Design review of a minibinder against an alphaproteobacterial thioesterase domain-containing protein

Target sequence: MTFDKRAYWQNLLTNTTPPEATAFLGFELIAFDPDAGWVDAAFTLPVQATNPGGDAQGGFVSAMLDEVMSLAGSIVQDGPAMSPTLQMTTSYIRPVPVGQRLIGRGECVRRGRAGIFTQGFLRREDGTLLAQATASCIPRAMPAGT

Starting binder, 74 residues: SSLIGDLERRLRSQSEALAKELPDDPARAKRLIDSVVRGIKSDVEQYAADEEPGAIEFLERLARELRARLAPDQ

A model of the two together, with the target as the first chain:
Amino acid sequence: MTFDKRAYWQNLLTNTTPPEATAFLGFELIAFDPDAGWVDAAFTLPVQATNPGGDAQGGFVSAMLDEVMSLAGSIVQDGPAMSPTLQMTTSYIRPVPVGQRLIGRGECVRRGRAGIFTQGFLRREDGTLLAQATASCIPRAMPAGT
Amino acid sequence: SSLIGDLERRLRSQSEALAKELPDDPARAKRLIDSVVRGIKSDVEQYAADEEPGAIEFLERLARELRARLAPDQ
Repeated sequence: MTFDKRAYWQNLLTNTTPPEATAFLGFELIAFDPDAGWVDAAFTLPVQATNPGGDAQGGFVSAMLDEVMSLAGSIVQDGPAMSPTLQMTTSYIRPVPVGQRLIGRGECVRRGRAGIFTQGFLRREDGTLLAQATASCIPRAMPAGT
Repeated sequence: SSLIGDLERRLRSQSEALAKELPDDPARAKRLIDSVVRGIKSDVEQYAADEEPGAIEFLERLARELRARLAPDQ
């Protein structure tokens, strides 16, 4: 039987309880393509993610990008999979608001021998770019259980 | 696809986004491009060092080309 990537990921991402960190970010799947290796998702940060200036703390900006980039690295693999992050570089371009719906895009750039390379973009709904990132991660089989 | 080709797409994608979003602040765009390059170089050195000779030198050359296409810092 052939592994149906689309059905597997659609079911997992929409019909199961997300990890606590994913839920904290207000994650909502918009669309994905496991053959092309990309993911679009929405995020809405809670007020607990603010920095002293009232905007999102940089670590949470990176977390939203990591979510979509890791997911992009997972959906290109040939089975139930995850993509633990090895290294990530985030460019913080504009202040990121909390409490507003943001759009994250993650893309698998390369499945190399030692790792998977990804990139990501975080925008407001009007398309304004707020942050972007590059990362590397390890291809890994999804652990058994939920 | 080759390592060098994938690195080129990655750096161009990030640099084009920066250039589009920071047309009036080329100094900042150049600094952010330098940060992207440092991250990509670290990935290659740690996780792809043996895949393609000259990848680091290629990245450095491409970064200079992309930075040179941005407006002066005035």

The site was a face of target strands, including Q87, S91, V109, F117, Q132 and T134, bordered by loops carrying I93, R94 and R113. The binder lay across it with two helices and the loop following helix 2. Residues numbered up to 74 below are the binder's, and all higher numbers are the target's. Every structure, and every verdict on whether binding rose, fell or held, was computed rather than measured.

Mutant 1. Once Y47->W was introduced, the predicted interaction weakened. Y47, in the loop after helix 2, had rested against target L86 and S136. The mutant could not be placed reliably, so it was unclear how the larger indole ring sat.

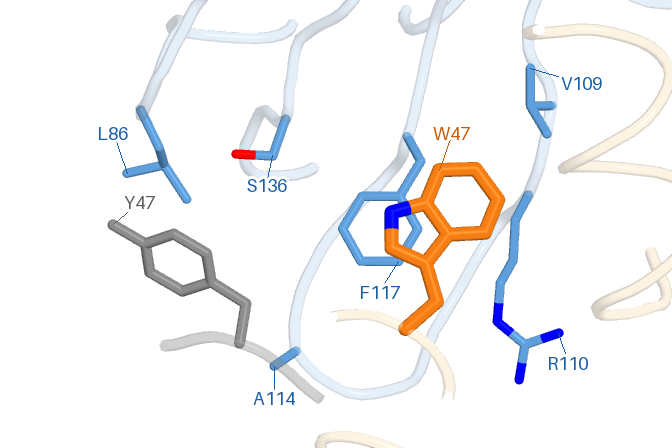
Y47->W overlaid on the earlier pose near target L86, F117 and S136, with the old side chain gray, the new one orange and target residues blue. Throughout, dashed lines are the polar contacts of just the one model drawn; the text counts only contacts that most of the models share.

Mutant 2. With Q14->K, E21->R and R28->S, the binder likely ranked below the best design so far. In helix 1, Q14 had hydrogen-bonded to target Q132 and the A133 backbone, and E21 had formed a salt bridge with R94. R28 in helix 2 had bonded to the Y92 and I93 backbone. No dependable pose emerged. Arginine facing R94 could have been repulsive, but no replacement was isolated.

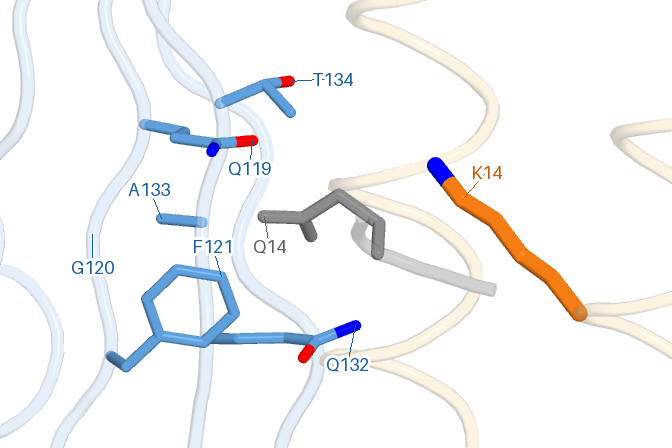
Q14->K overlaid on the earlier pose near target Q119, Q132, A133 and T134.

Mutant 3. Incorporating L22->I reduced predicted affinity. L22, in the loop between the helices, had only grazed target I93, and the mutant's placement was uncertain. So faint a contact did not explain the loss.

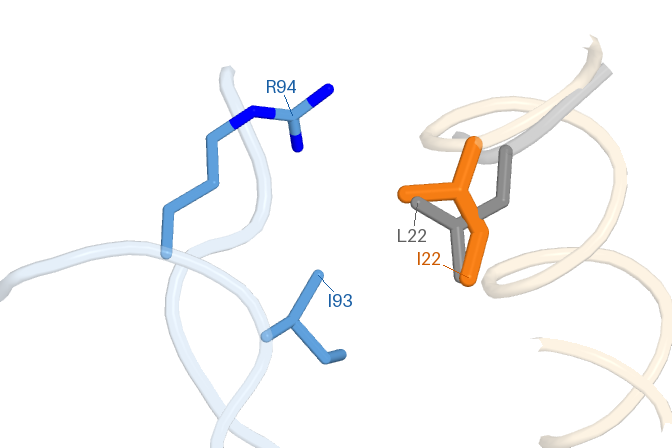
L22->I beside target I93 and R94.

Mutant 4. For L3->N, S13->T and L32->V together, predicted engagement with the target faded. L3 and L32 had leaned on target R110 and S91, and S13 had hydrogen-bonded to Q119. The complex was not convincingly modelled. Asparagine, threonine and valine all suit helices less well than leucine or arguably serine, which may have contributed.

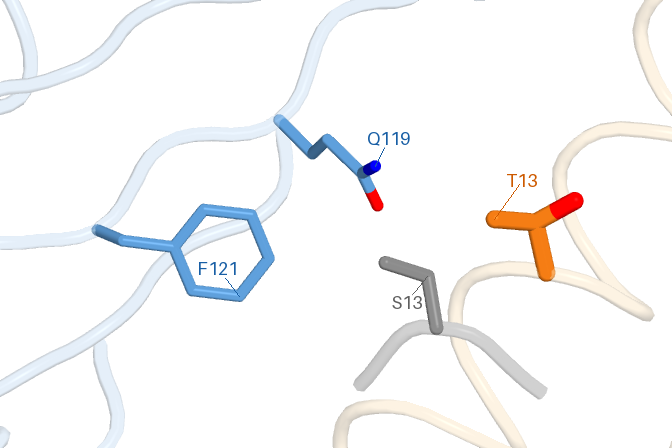
S13->T overlaid on the earlier pose near target Q119 and F121.

Mutant 5. Once Q14->N, L18->Q and V36->L were in place, the modelled interaction weakened, with no trustworthy pose. Asparagine may have been too short for Q14's hydrogen bonds, and glutamine put a polar group where L18 had covered target I93. V36 in helix 2 had merely brushed S91 and T134. The effects could not be separated.

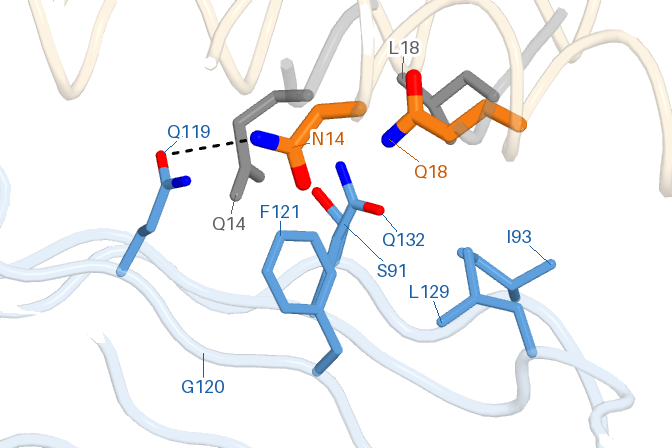
Q14->N and L18->Q near target I93, Q119, L129 and Q132.

Mutant 6. With R10->E, the binder was predicted to rank far above the best design so far. R10 in helix 1 had lain against target V109, F117 and T134 and bonded to the T118 and A135 backbone. E10 kept only the V109 and T134 packing, and S13 lost its bond to Q119, but binder L7 now reached F117 and Y47 reached A114. Removing a bulky cation near target R110 plausibly let the binder settle better. E10 was carried forward.

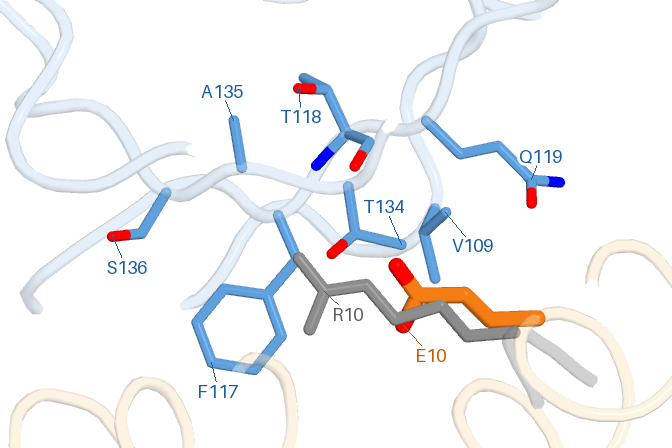
R10->E among target V109, F117, T118, T134 and A135.

Mutant 7. Incorporating S13->T, L18->M and Y47->R sharply reduced predicted affinity. S13 had been marginal, whereas L18 had packed against target I93 and Q132, and Y47 against L86, A114 and F117. No pose was dependable. A charge replacing the ring in that largely nonpolar patch was one possible cause.

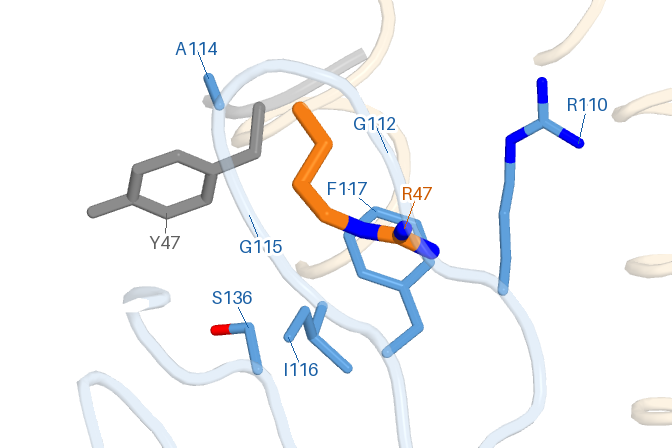
Y47->R overlaid on the earlier pose near target R110, A114 and F117.

Mutant 8. The S13->R mutant's predicted engagement fell steeply. Serine had only skimmed target Q119 and F121, and the long, charged arginine left the binder without a reliable placement. The contacts offered no explanation.

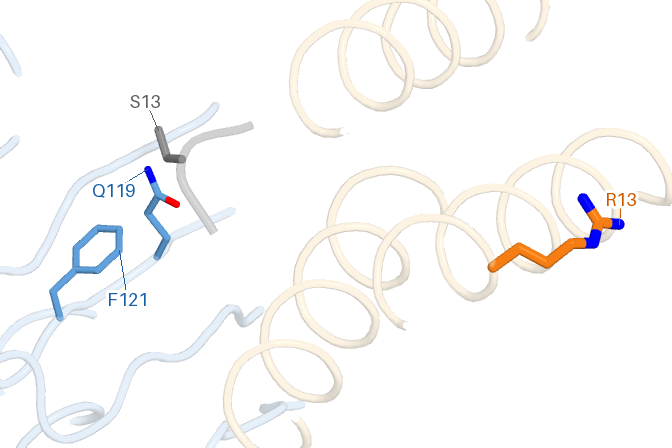
S13->R overlaid on the earlier pose near target Q119 and F121.

Mutant 9. Once E10->M, S35->D and V36->I were introduced, the predicted interaction strengthened. M10 retained packing with target V109 and T134 and added Q119, and binder A48 regained contact with F117. In helix 2, D35 remained barely in reach of T89, while I36 lightly brushed T89, S91, Q132 and T134. A flexible, uncharged methionine seemed well suited beside V109, though its share of the gain was unknown. All three were carried forward.

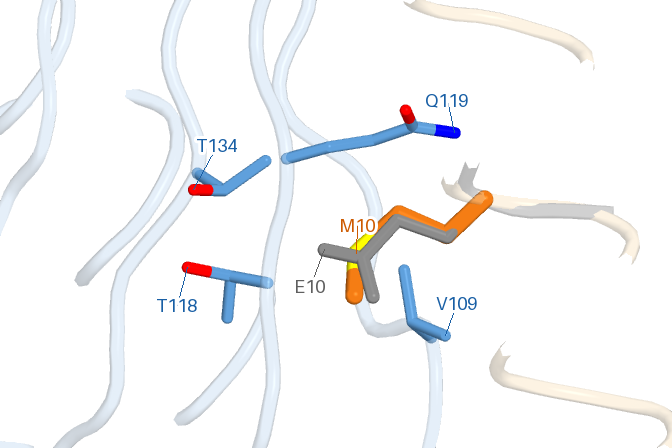
E10->M among target V109, T118, Q119 and T134.

Mutant 10. With S13->R, V37->A and Y47->W, the binder likely ranked far below the best design so far. The pose shifted: W47 lay against target V109, R110 and F117 instead of tyrosine's L86 and A114, and R13 found no lasting partner. Position 37 made no stable target contact before or after, so any effect of alanine probably came through the binder's own packing.

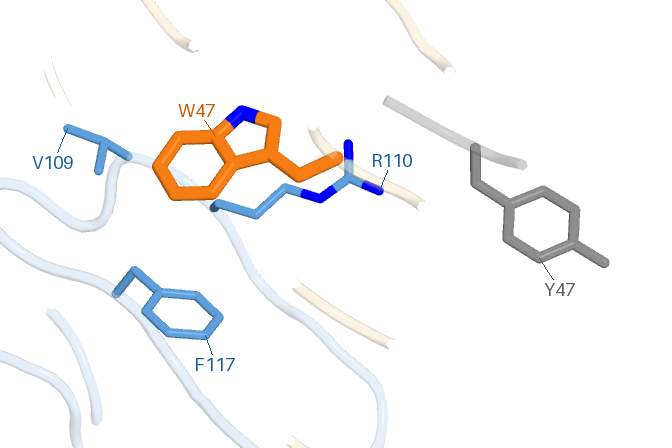
Y47->W near target V109, R110 and F117, with the old binder overlaid on the new pose.

Mutant 11. Incorporating S2->V, Q14->N and D43->E greatly reduced predicted affinity, and the pose became uncertain. S2 had hardly met target R110. Q14, however, had bonded to Q119, Q132 and the A133 backbone, and D43 in helix 2 to Q87 and S136. Shortening one side chain and lengthening the other may have misaligned these bonds.

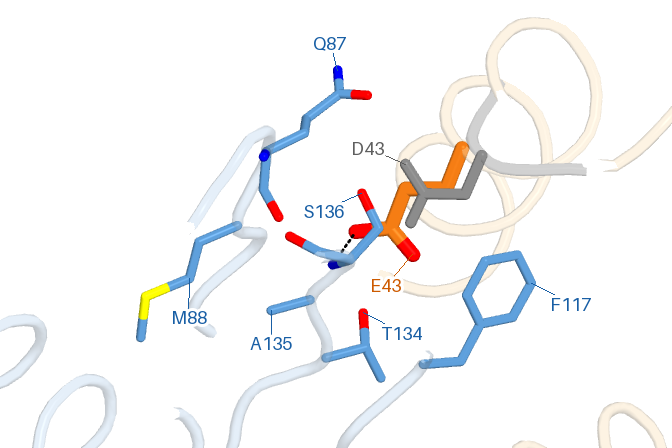
D43->E near target Q87, F117, T134 and S136.

Mutant 12. For D6->E, G39->A and Y47->F, modelled engagement faded markedly. D6 in helix 1 had formed a salt bridge with target R110, whereas E6 only packed against V109. A39 made a backbone hydrogen bond to Q87, F47 kept L86 and A114 and added G115, and binder A48 left F117. The missing salt bridge was the likeliest cause, though not isolated.

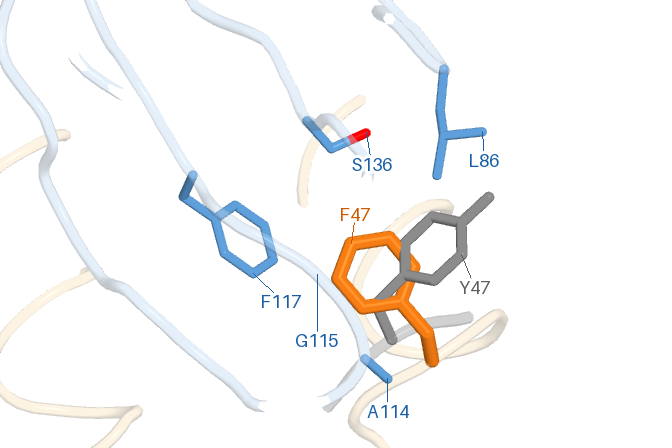
Y47->F near target L86, A114, G115 and F117.

Mutant 13. Once Y47->W was introduced alone, now with M10, D35 and I36 present, the predicted interaction weakened greatly. Tyrosine had rested on target L86 and A114, and the mutant had no credible pose. As in mutant 1, the larger ring was not enough by itself.

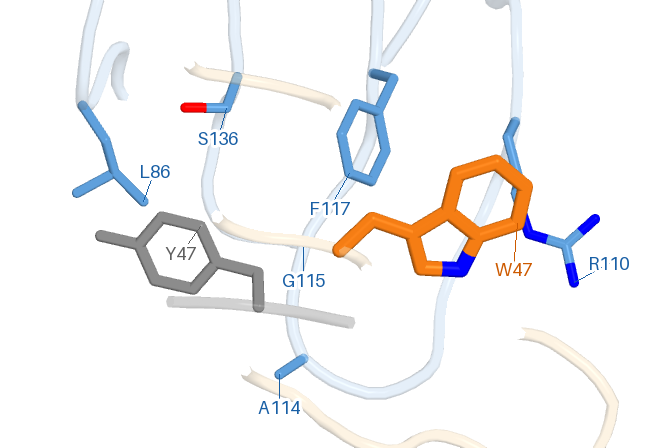
Y47->W overlaid on the earlier pose near target L86, A114 and F117.

Mutant 14. With D43->K, the binder likely ranked alongside the best design so far. Lysine traded aspartate's hydrogen bonds to target Q87 and S136 for bonds to T89 and T134, and lay along Q87, F117, A135 and S136. Binder Q14 and A17 gained packing with F121, and E21 with R94, while L32 left S91 and V44 left F117. These neutral polar partners apparently accepted either charge. D43 was retained.

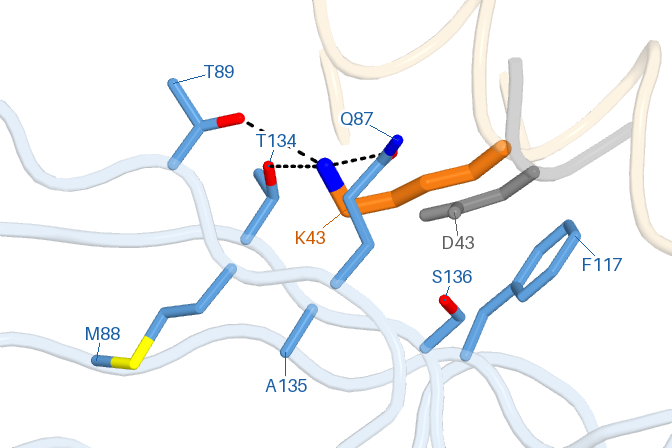
D43->K among target Q87, T89, F117, T134 and S136.

Mutant 15. Incorporating D6->L cut predicted affinity severely. Leucine packed against target V109 and R110 but could not form the salt bridge. Binder S1 also lost its backbone bond to R110 and A48 left F117, although L22 gained contact with I93. This single replacement suggested that nonpolar packing could not substitute for the charge pair.

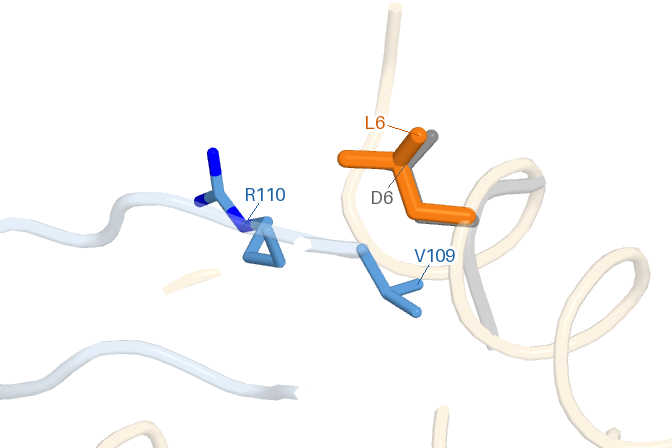
D6->L beside target V109 and R110.

Mutant 16. The predicted engagement of the mutant carrying D6->S, L32->Q and Y47->W dropped heavily, and its placement was unreliable. It removed the charge facing target R110, made the residue against S91 polar, and enlarged the ring beside L86 and A114. The loss agreed with mutants 13 and 15 without singling out a cause.

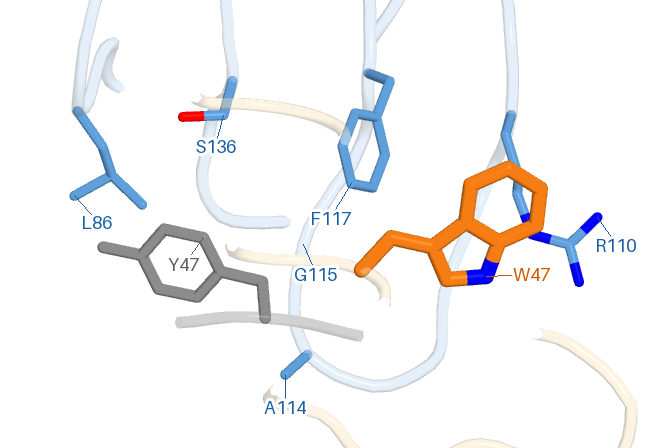
Y47->W overlaid on the earlier pose near target L86, R110, A114 and F117.

Mutant 17. Once S1->K, E21->L and I36->L were introduced, the computed interaction weakened greatly. K1 kept the backbone bond to target R110, and L36 packed against T134. L21 touched I93 and L129 but gave up the R94 salt bridge, while binder Q14 lost a hydrogen bond to Q132 and its T134 packing. The polar losses probably outweighed the added nonpolar contact.

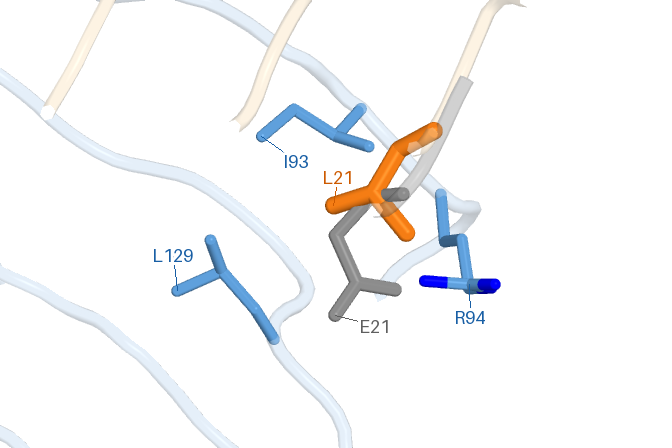
E21->L beside target I93, R94 and L129.

Mutant 18. With S13->R, L22->F and Y47->W, the binder was predicted to rank above the best design so far. R13 formed a salt bridge with target E107 and lay against F121. F22 reached I93, where leucine had made no lasting contact. W47 kept L86 and A114 and added G115, I116, F117 and S136. Binder L3, I36 and D43 gained packing with F117, T134 and Q87 respectively, while D43 lost packing with S136 and V44 with F117. Since R13 and W47 had fared poorly separately, and together in mutant 10, F22 may have steadied a pose that accommodated both. It was never tested alone, however, and mutant 10 also carried A37. All three replacements were kept.

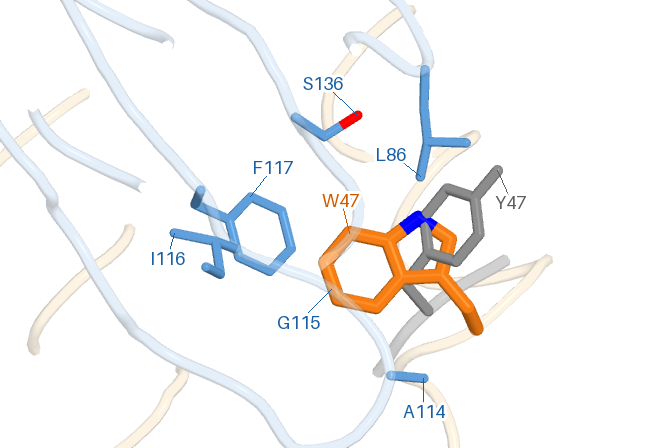
Y47->W among target L86, A114, G115, I116, F117 and S136.

Mutant 18 was the best design overall, with a confidently modelled interface and a predicted ranking far above the start. It carried R10->M, S13->R, L22->F, S35->D, V36->I and Y47->W.

Final binder: SSLIGDLERMLRRQSEALAKEFPDDPARAKRLIDDIVRGIKSDVEQWAADEEPGAIEFLERLARELRARLAPDQ

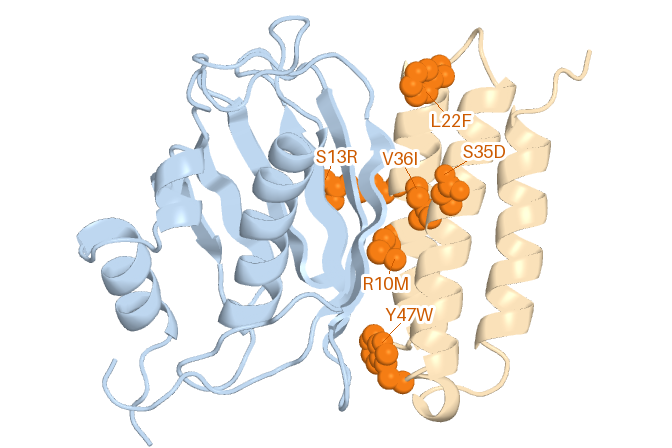
The final complex, with the target pale blue, the binder pale orange and side chains differing from the start as orange spheres.

For this target, the predictions favored acidic binder residues facing the arginines at the edges of the site: D6, along with the untested E51, against R110, and E21 against R94. Between them they favored Q14, long enough to bond to target Q119, Q132 and the A133 backbone, and a polar residue at 43, where aspartate and lysine did about equally well. The clearest single gain came from replacing R10 with glutamate, and methionine there, against V109 and T134, belonged to a further gain. Nonpolar L3, L7 and A48 covered target F117, while L18 and F22 covered I93. R13 facing E107 and W47 beside L86 and F117 were favored only together with F22.

The predictions argued against arginine at 10, isoleucine at 22, and adding R13 or W47 alone. Every mutant that replaced D6, Q14 or E21 also ranked lower, although only D6 was tested by itself.